# Side-chain substitutions in a minibinder

The target is the methylated-DNA-[protein]-cysteine S-methyltransferase DNA binding domain-containing protein.

Target sequence: MEQGTFTDQVYQVVARIPYGRVATYGQIAFFIGAPRSARQVGNALSHTPSFLSLPCHRVVNRLGRTAPGWTEQRRLLEGEGVSFRENGTVDLARSLWRPEE

Starting binder sequence: QPARYSLRLINQARVGGEQYFFMLARNEESGKESRWVFRQRGNKLELVPLNKKLPIEKQLKEIYKSQGFSKKEQKKFKKAFKKFLKKSKKYLQ

Computed backbone of the complex, before any changes:
Amino acid sequence: MEQGTFTDQVYQVVARIPYGRVATYGQIAFFIGAPRSARQVGNALSHTPSFLSLPCHRVVNRLGRTAPGWTEQRRLLEGEGVSFRENGTVDLARSLWRPEE
Amino acid sequence: QPARYSLRLINQARVGGEQYFFMLARNEESGKESRWVFRQRGNKLELVPLNKKLPIEKQLKEIYKSQGFSKKEQKKFKKAFKKFLKKSKKYLQ
């Protein structure tokens, strides 16, 4: 129950990230009640089954950096209208998902 | 290596011209099961997000917003969702 519950919670939160917005690994960890598990969130997303159509490209680190080695991630985000700063990070002030109640 | 899941279909419904599948997903390594709801998108299944921390009625309200359901569509989806909860309960205890 617990392993599937954590990974399930990660997938459910990621599925909620709107088009044109991003979330950080830490933000997702916080939303699922495991605020110290940002690395485990990243690990779960790296193993996402191909049959799930999750918007994993909308997840970045706390500085707005895309996943290392995923060269297409920036292009996908830019196609959704997400702005990048000169240093190559997402402009979180403009694009961070703010899931209000 | 992608995580491996076995999916079991519990029920399905067509709502607003879209096909929805209500499934139990069992992680093949841990044996743990979770409720997943999918909307068909071409050859792939798109996960319909469930905010499982909320009461059922609030979960439904979030789904209605995310899927853009009319009042008639909400009624149809709610019936299917509640059937799913009832039929799948024994597998999650």

All structures and binding changes here are computed predictions, not laboratory measurements.

1. Compared with the starting design, the mutant with leucine 47 to alanine is predicted to be far worse. The binder's Leu47, on strand 4, rests against target Leu54, and with alanine there the binder cannot be placed reliably. A methyl group is probably too short to cover this hydrophobic spot, and leucine stays.

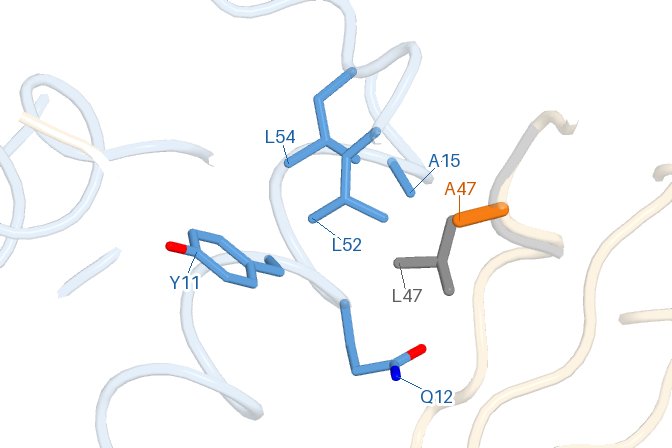
Leucine 47 to alanine, overlaid on the earlier pose, with the old side chain in gray, the new in orange, and target Tyr11, Gln12, Ala15, Leu52 and Leu54 in blue. Each close-up shows one of several predicted models, with close polar atoms joined by dashes; the text follows the consensus of the predictions, so the two can differ.

2. With leucine 50 to serine, the binder is predicted to hold the target more loosely. Both residues make the same backbone hydrogen bond from this loop to target Gln12, so the contacts do not explain the loss. The substitution is dropped.

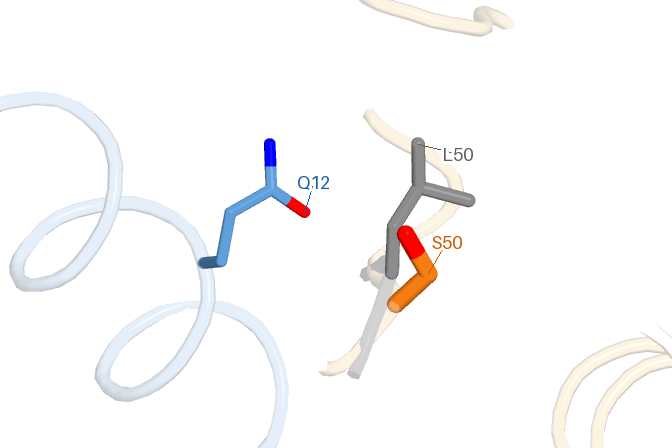
Leucine 50 to serine, beside target Gln12.

3. Modelling indicates that arginine 35 to tryptophan, phenylalanine 38 to aspartate and leucine 47 to phenylalanine together greatly weaken the interface. Originally, binder Arg35 grazes target Asp8 and Gln12, while Phe38 and Leu47 lie against target Leu52 and Leu54, respectively. The mutant has no dependable pose and is discarded. A carboxylate beside a leucine is plausibly costly, although its effect cannot be separated from the others.

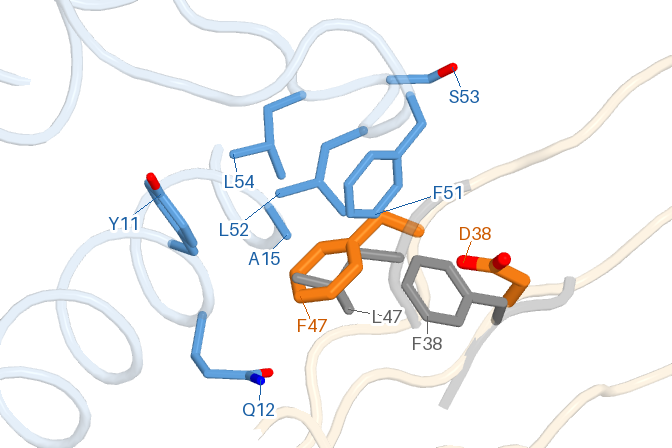
Leucine 47 to phenylalanine and phenylalanine 38 to aspartate, overlaid on the earlier pose near target Phe51, Leu52 and Leu54.

4. The effect of phenylalanine 84 to tryptophan is to leave predicted binding about as it was. Neither ring, on helix 2, makes a lasting contact with the target. Elsewhere, binder Leu45 gains a backbone hydrogen bond to target Ser53 and Ile56 meets target Met1, while Tyr5 leaves target Tyr11. The starting design remains the best design so far.

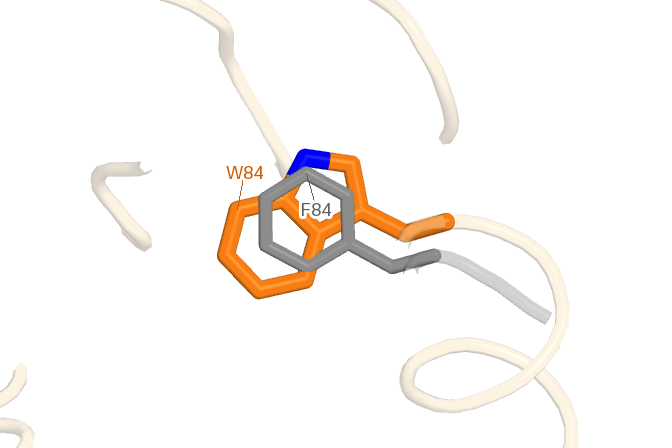
Phenylalanine 84 to tryptophan, with no target residue near enough to draw.

5. Against the best design so far, lysine 52 to arginine is predicted to be roughly equivalent. This loop residue keeps its salt bridge to target Asp8, adds one to target Glu2, and packs against target Glu2 and Gln12. The extra contacts bring no clear benefit, suggesting that either positive side chain serves. Lysine is retained.

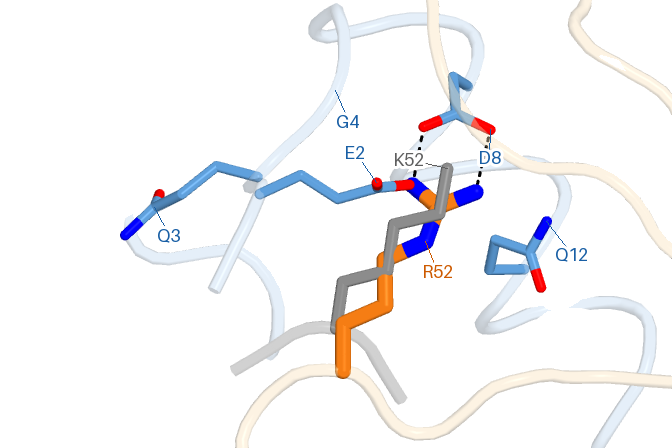
Lysine 52 to arginine, with target Glu2, Asp8 and Gln12.

6. With alanine 3 to threonine, proline 49 to isoleucine and leucine 50 to phenylalanine, the binder is expected to bind far more loosely. All three sit in loops. Before the change, binder Ala3 contacts target His47 and Pro49, the binder's own Pro49 rests on target Ala15 and Arg16, and Leu50 hydrogen-bonds to target Gln12. No trustworthy complex emerges afterward, and the set is rejected with no single cause identifiable.

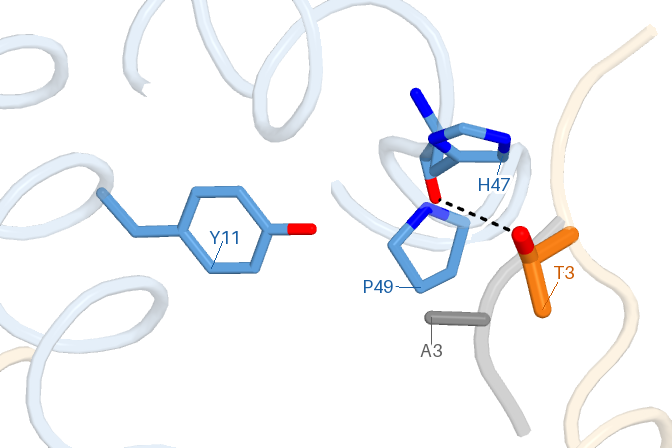
Alanine 3 to threonine, with target Tyr11, His47 and Pro49.

7. The calculation indicates that alanine 3 to proline weakens the interface. Binder Ala3 shares a backbone hydrogen bond with target His47, whereas proline only brushes that region. Binder Ser34, Trp36 and Lys52 also lose contacts with target Asp8, although Tyr5 gains one. Proline has no amide hydrogen and restricts the backbone, either of which could break the pairing with His47. It is not kept.

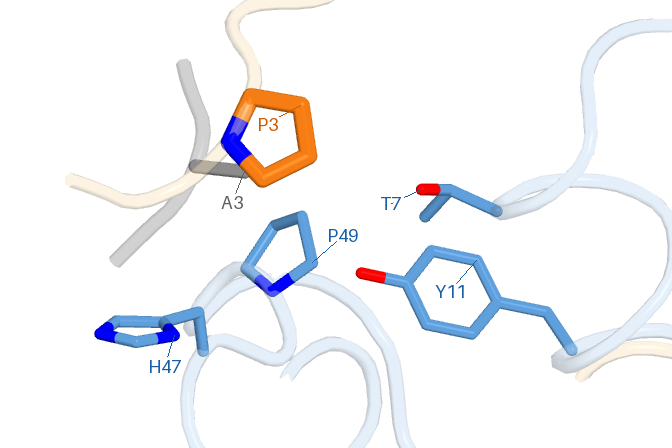
Alanine 3 to proline, with target Thr7, Tyr11, His47 and Pro49.

8. What proline 49 to tyrosine does is reduce predicted binding sharply. The binder's compact proline fits against Ala15 and Arg16 on a target helix, and the mutant finds no convincing position. Tyrosine may be too bulky, or the loop may need proline's rigidity. Proline stays.

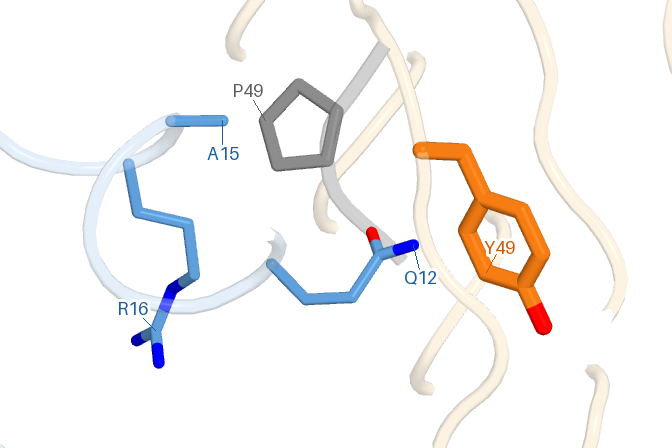
Proline 49 to tyrosine, overlaid on the earlier pose near target Gln12, Ala15 and Arg16.

9. Relative to the best design so far, the combination of alanine 3 to isoleucine, glutamate 33 to tyrosine and serine 34 to alanine is predicted to be far better. Binder Ile3 preserves the backbone hydrogen bond with target His47 and now packs against that residue in place of target Pro49. On strand 3, Ala34 touches target Asp8 as serine does, and position 33 has no persistent contact in either form. These modest differences do not fully explain so large a gain, and no one substitution can take the credit. All three are carried forward.

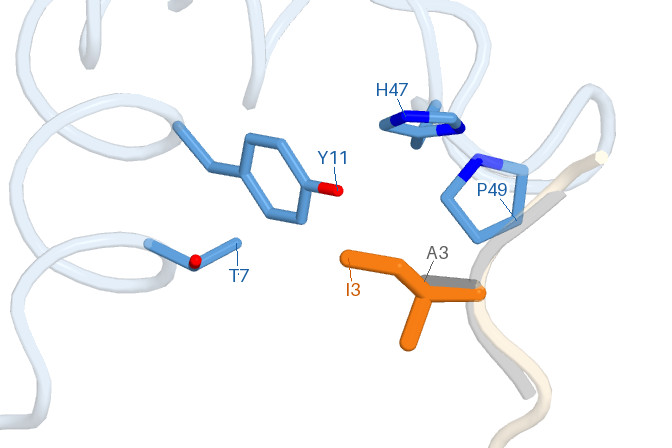
Alanine 3 to isoleucine, with target Thr7, Tyr11, His47 and Pro49.

10. With leucine 92 to phenylalanine, the binder is predicted to grip the target more tightly. This helix 2 position lies against target Glu2 before and after, but binder Arg35, Lys52 and Phe81 now also pack on target Met1. The broader ring may help settle the target's N-terminus against the binder. This mutant becomes the best design so far.

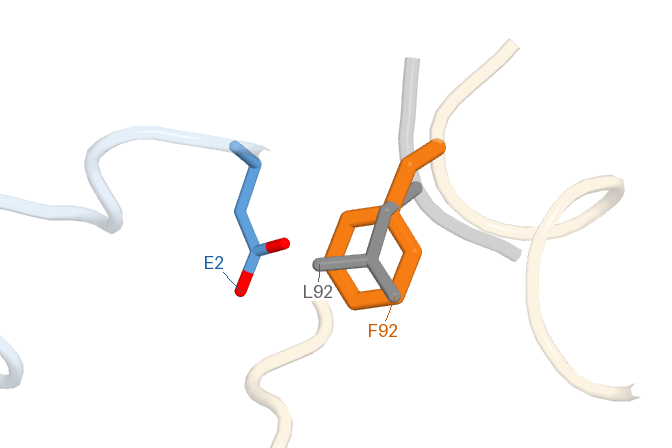
Leucine 92 to phenylalanine, beside target Glu2.

11. Modelling indicates that phenylalanine 38 to tryptophan severely weakens the interface. Binder Phe38, on strand 3, sits against target Leu52, and the mutant cannot be positioned with confidence. Since tryptophan is also aromatic, the likely difficulty is its greater size or different shape. Phenylalanine is retained.

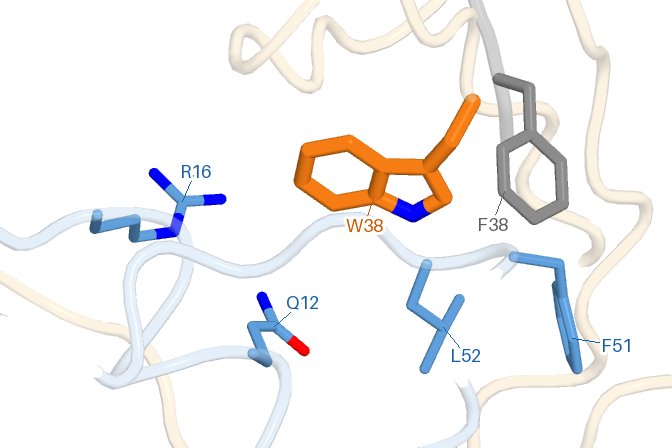
Phenylalanine 38 to tryptophan, with target Gln12, Arg16, Phe51 and Leu52.

12. The joint effect of tryptophan 36 to asparagine, phenylalanine 38 to leucine and leucine 47 to isoleucine is a large drop in predicted binding. Binder Trp36 hydrogen-bonds to target Asp8 and packs against target Tyr11, Phe51 and Leu52. Binder Phe38 shares that patch, while Leu47 touches the target only lightly in this background. The mutant yields no reliable pose and is set aside. Losing two aromatic side chains is a reasonable explanation, though no substitution is isolated.

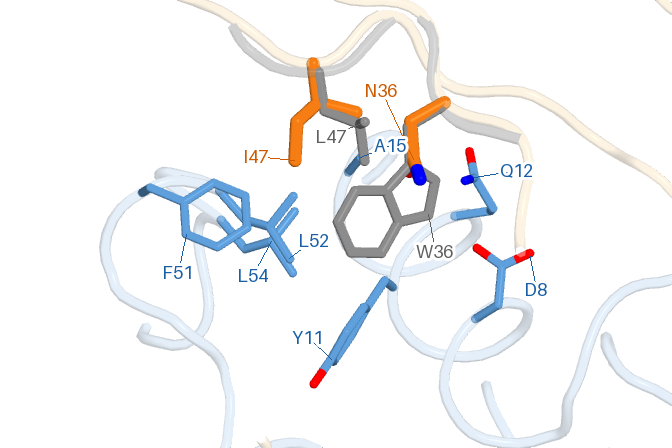
Tryptophan 36 to asparagine and leucine 47 to isoleucine, overlaid on the earlier pose near target Asp8, Tyr11, Phe51, Leu52 and Leu54.

13. Compared with the best design so far, the mutant with leucine 7 to phenylalanine, arginine 35 to glutamate and lysine 53 to serine is predicted to be far worse. Binder position 7 still meets target Phe51. However, Glu35 gives up arginine's packing on target Met1 and salt bridge to target Glu2, turning to target Gln3, and Ser53 lacks lysine's hydrogen bond to the backbone of target Phe31. Binder Trp36 also loses its contacts with target Asp8 and Tyr11. Charge reversal near Glu2 may contribute, and none of the three is kept.

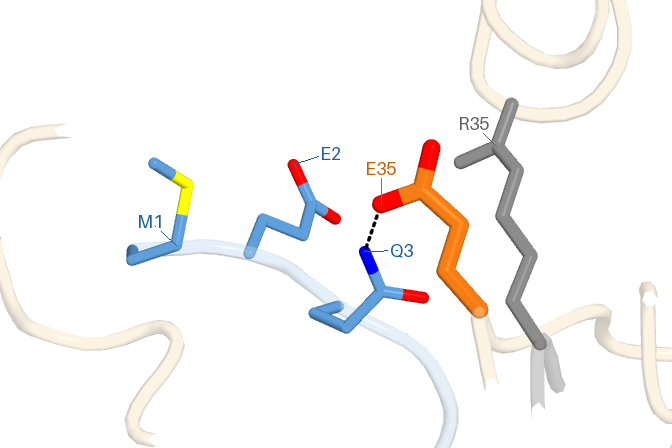
Arginine 35 to glutamate, with target Met1, Glu2 and Gln3.

14. With lysine 32 to arginine, lysine 52 to glutamate and leucine 85 to alanine, the binder is expected to hold much more loosely. Binder positions 32 and 85 still touch target Thr5 and Met1, respectively. Position 52 loses its salt bridges to target Glu2 and Asp8 and brings a negative charge close to Asp8. Repulsion is a likely contributor, although the other substitutions may matter too. The mutant is discarded.

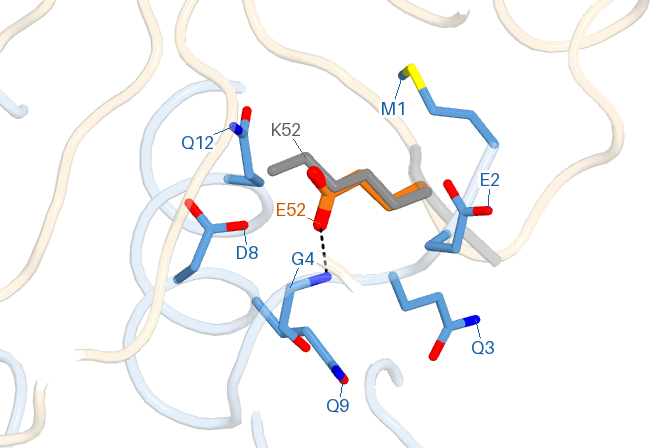
Lysine 52 to glutamate, with target Glu2, Gln3, Gly4 and Asp8.

15. The calculation indicates that arginine 35 to histidine greatly weakens the interface. From strand 3, binder Arg35 packs against target Met1 and Glu2 and forms a salt bridge with the latter, whereas histidine only skims target Met1 and Gln12. Binder Lys52 loses its own bridge to Glu2 as well. Histidine, shorter and mostly uncharged, probably cannot secure this acidic terminus, so arginine stays.

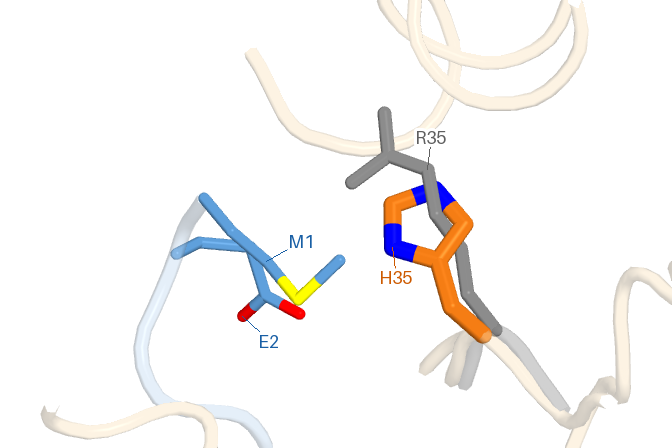
Arginine 35 to histidine, with target Met1 and Glu2.

16. What phenylalanine 84 to tryptophan does in the best design so far is boost predicted binding. Binder Phe84 has no stable target contact, but Trp84 reaches target Met1. Binder Lys53 also gains packing and a hydrogen bond to the backbone of target Ile32. The same substitution is neutral in mutant 4, so the changes adopted since may have brought Met1 within reach of the larger ring. Tryptophan is carried forward.

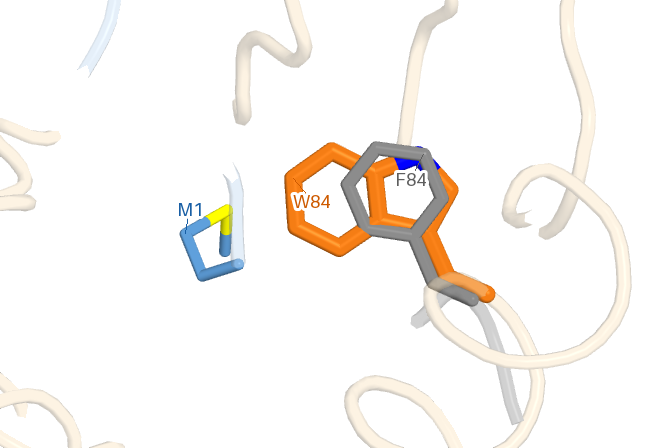
Phenylalanine 84 to tryptophan, beside target Met1.

17. Against the best design so far, phenylalanine 38 to leucine, isoleucine 56 to proline and glutamine 59 to valine are together predicted to be far worse. Binder Phe38 covers target Phe51 and Leu52, while on helix 1, Ile56 packs against target Met1 and Gln59 grazes it. The mutant has no credible pose and is rejected. Leucine may cover the hydrophobic patch poorly and proline may distort the helix, but these effects cannot be told apart.

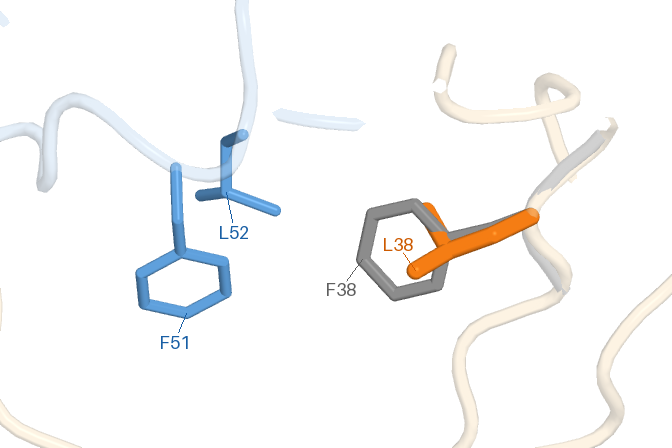
Phenylalanine 38 to leucine, overlaid on the earlier pose near target Phe51 and Leu52.

The best design overall is mutant 16, which combines alanine 3 to isoleucine, glutamate 33 to tyrosine, serine 34 to alanine, phenylalanine 84 to tryptophan and leucine 92 to phenylalanine. Its interface is modelled with confidence, and it is predicted to bind far better than the starting design.

Final binder sequence: QPIRYSLRLINQARVGGEQYFFMLARNEESGKYARWVFRQRGNKLELVPLNKKLPIEKQLKEIYKSQGFSKKEQKKFKKAFKKWLKKSKKYFQ

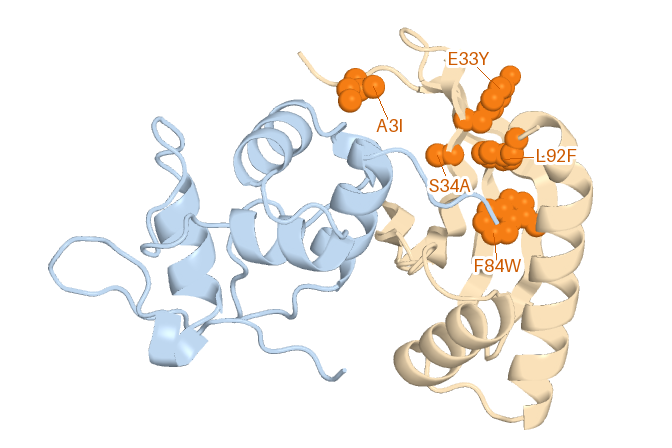
The final complex, with the target in pale blue, the binder in pale orange and the side chains that differ from the start as orange spheres.

For this target, the predictions favor a closely fitted aromatic center. Binder Trp36 and Phe38, joined by Tyr5 and Leu7, cover the patch formed by target Tyr11, Phe51 and Leu52. They also favor long, positive side chains facing target Glu2 and Asp8, with arginine at binder position 35 and lysine or arginine at 52. Large hydrophobic residues suit the target's N-terminus, where binder Ile56, Phe81, Trp84 and Leu85 gather around target Met1, and Phe92 lies against target Glu2. Backbone hydrogen bonds from binder Ile3, Leu45 and Leu50 reach target His47, Ser53 and Gln12, and Ile3, Tyr33 and Ala34 are supported as a set.

In the binder, the predictions disfavor proline at 3, histidine at 35, tryptophan at 38, alanine at 47, tyrosine at 49 and serine at 50. Acidic residues at 35, 38 and 52 also look unfavorable, although that evidence comes only from combined substitutions.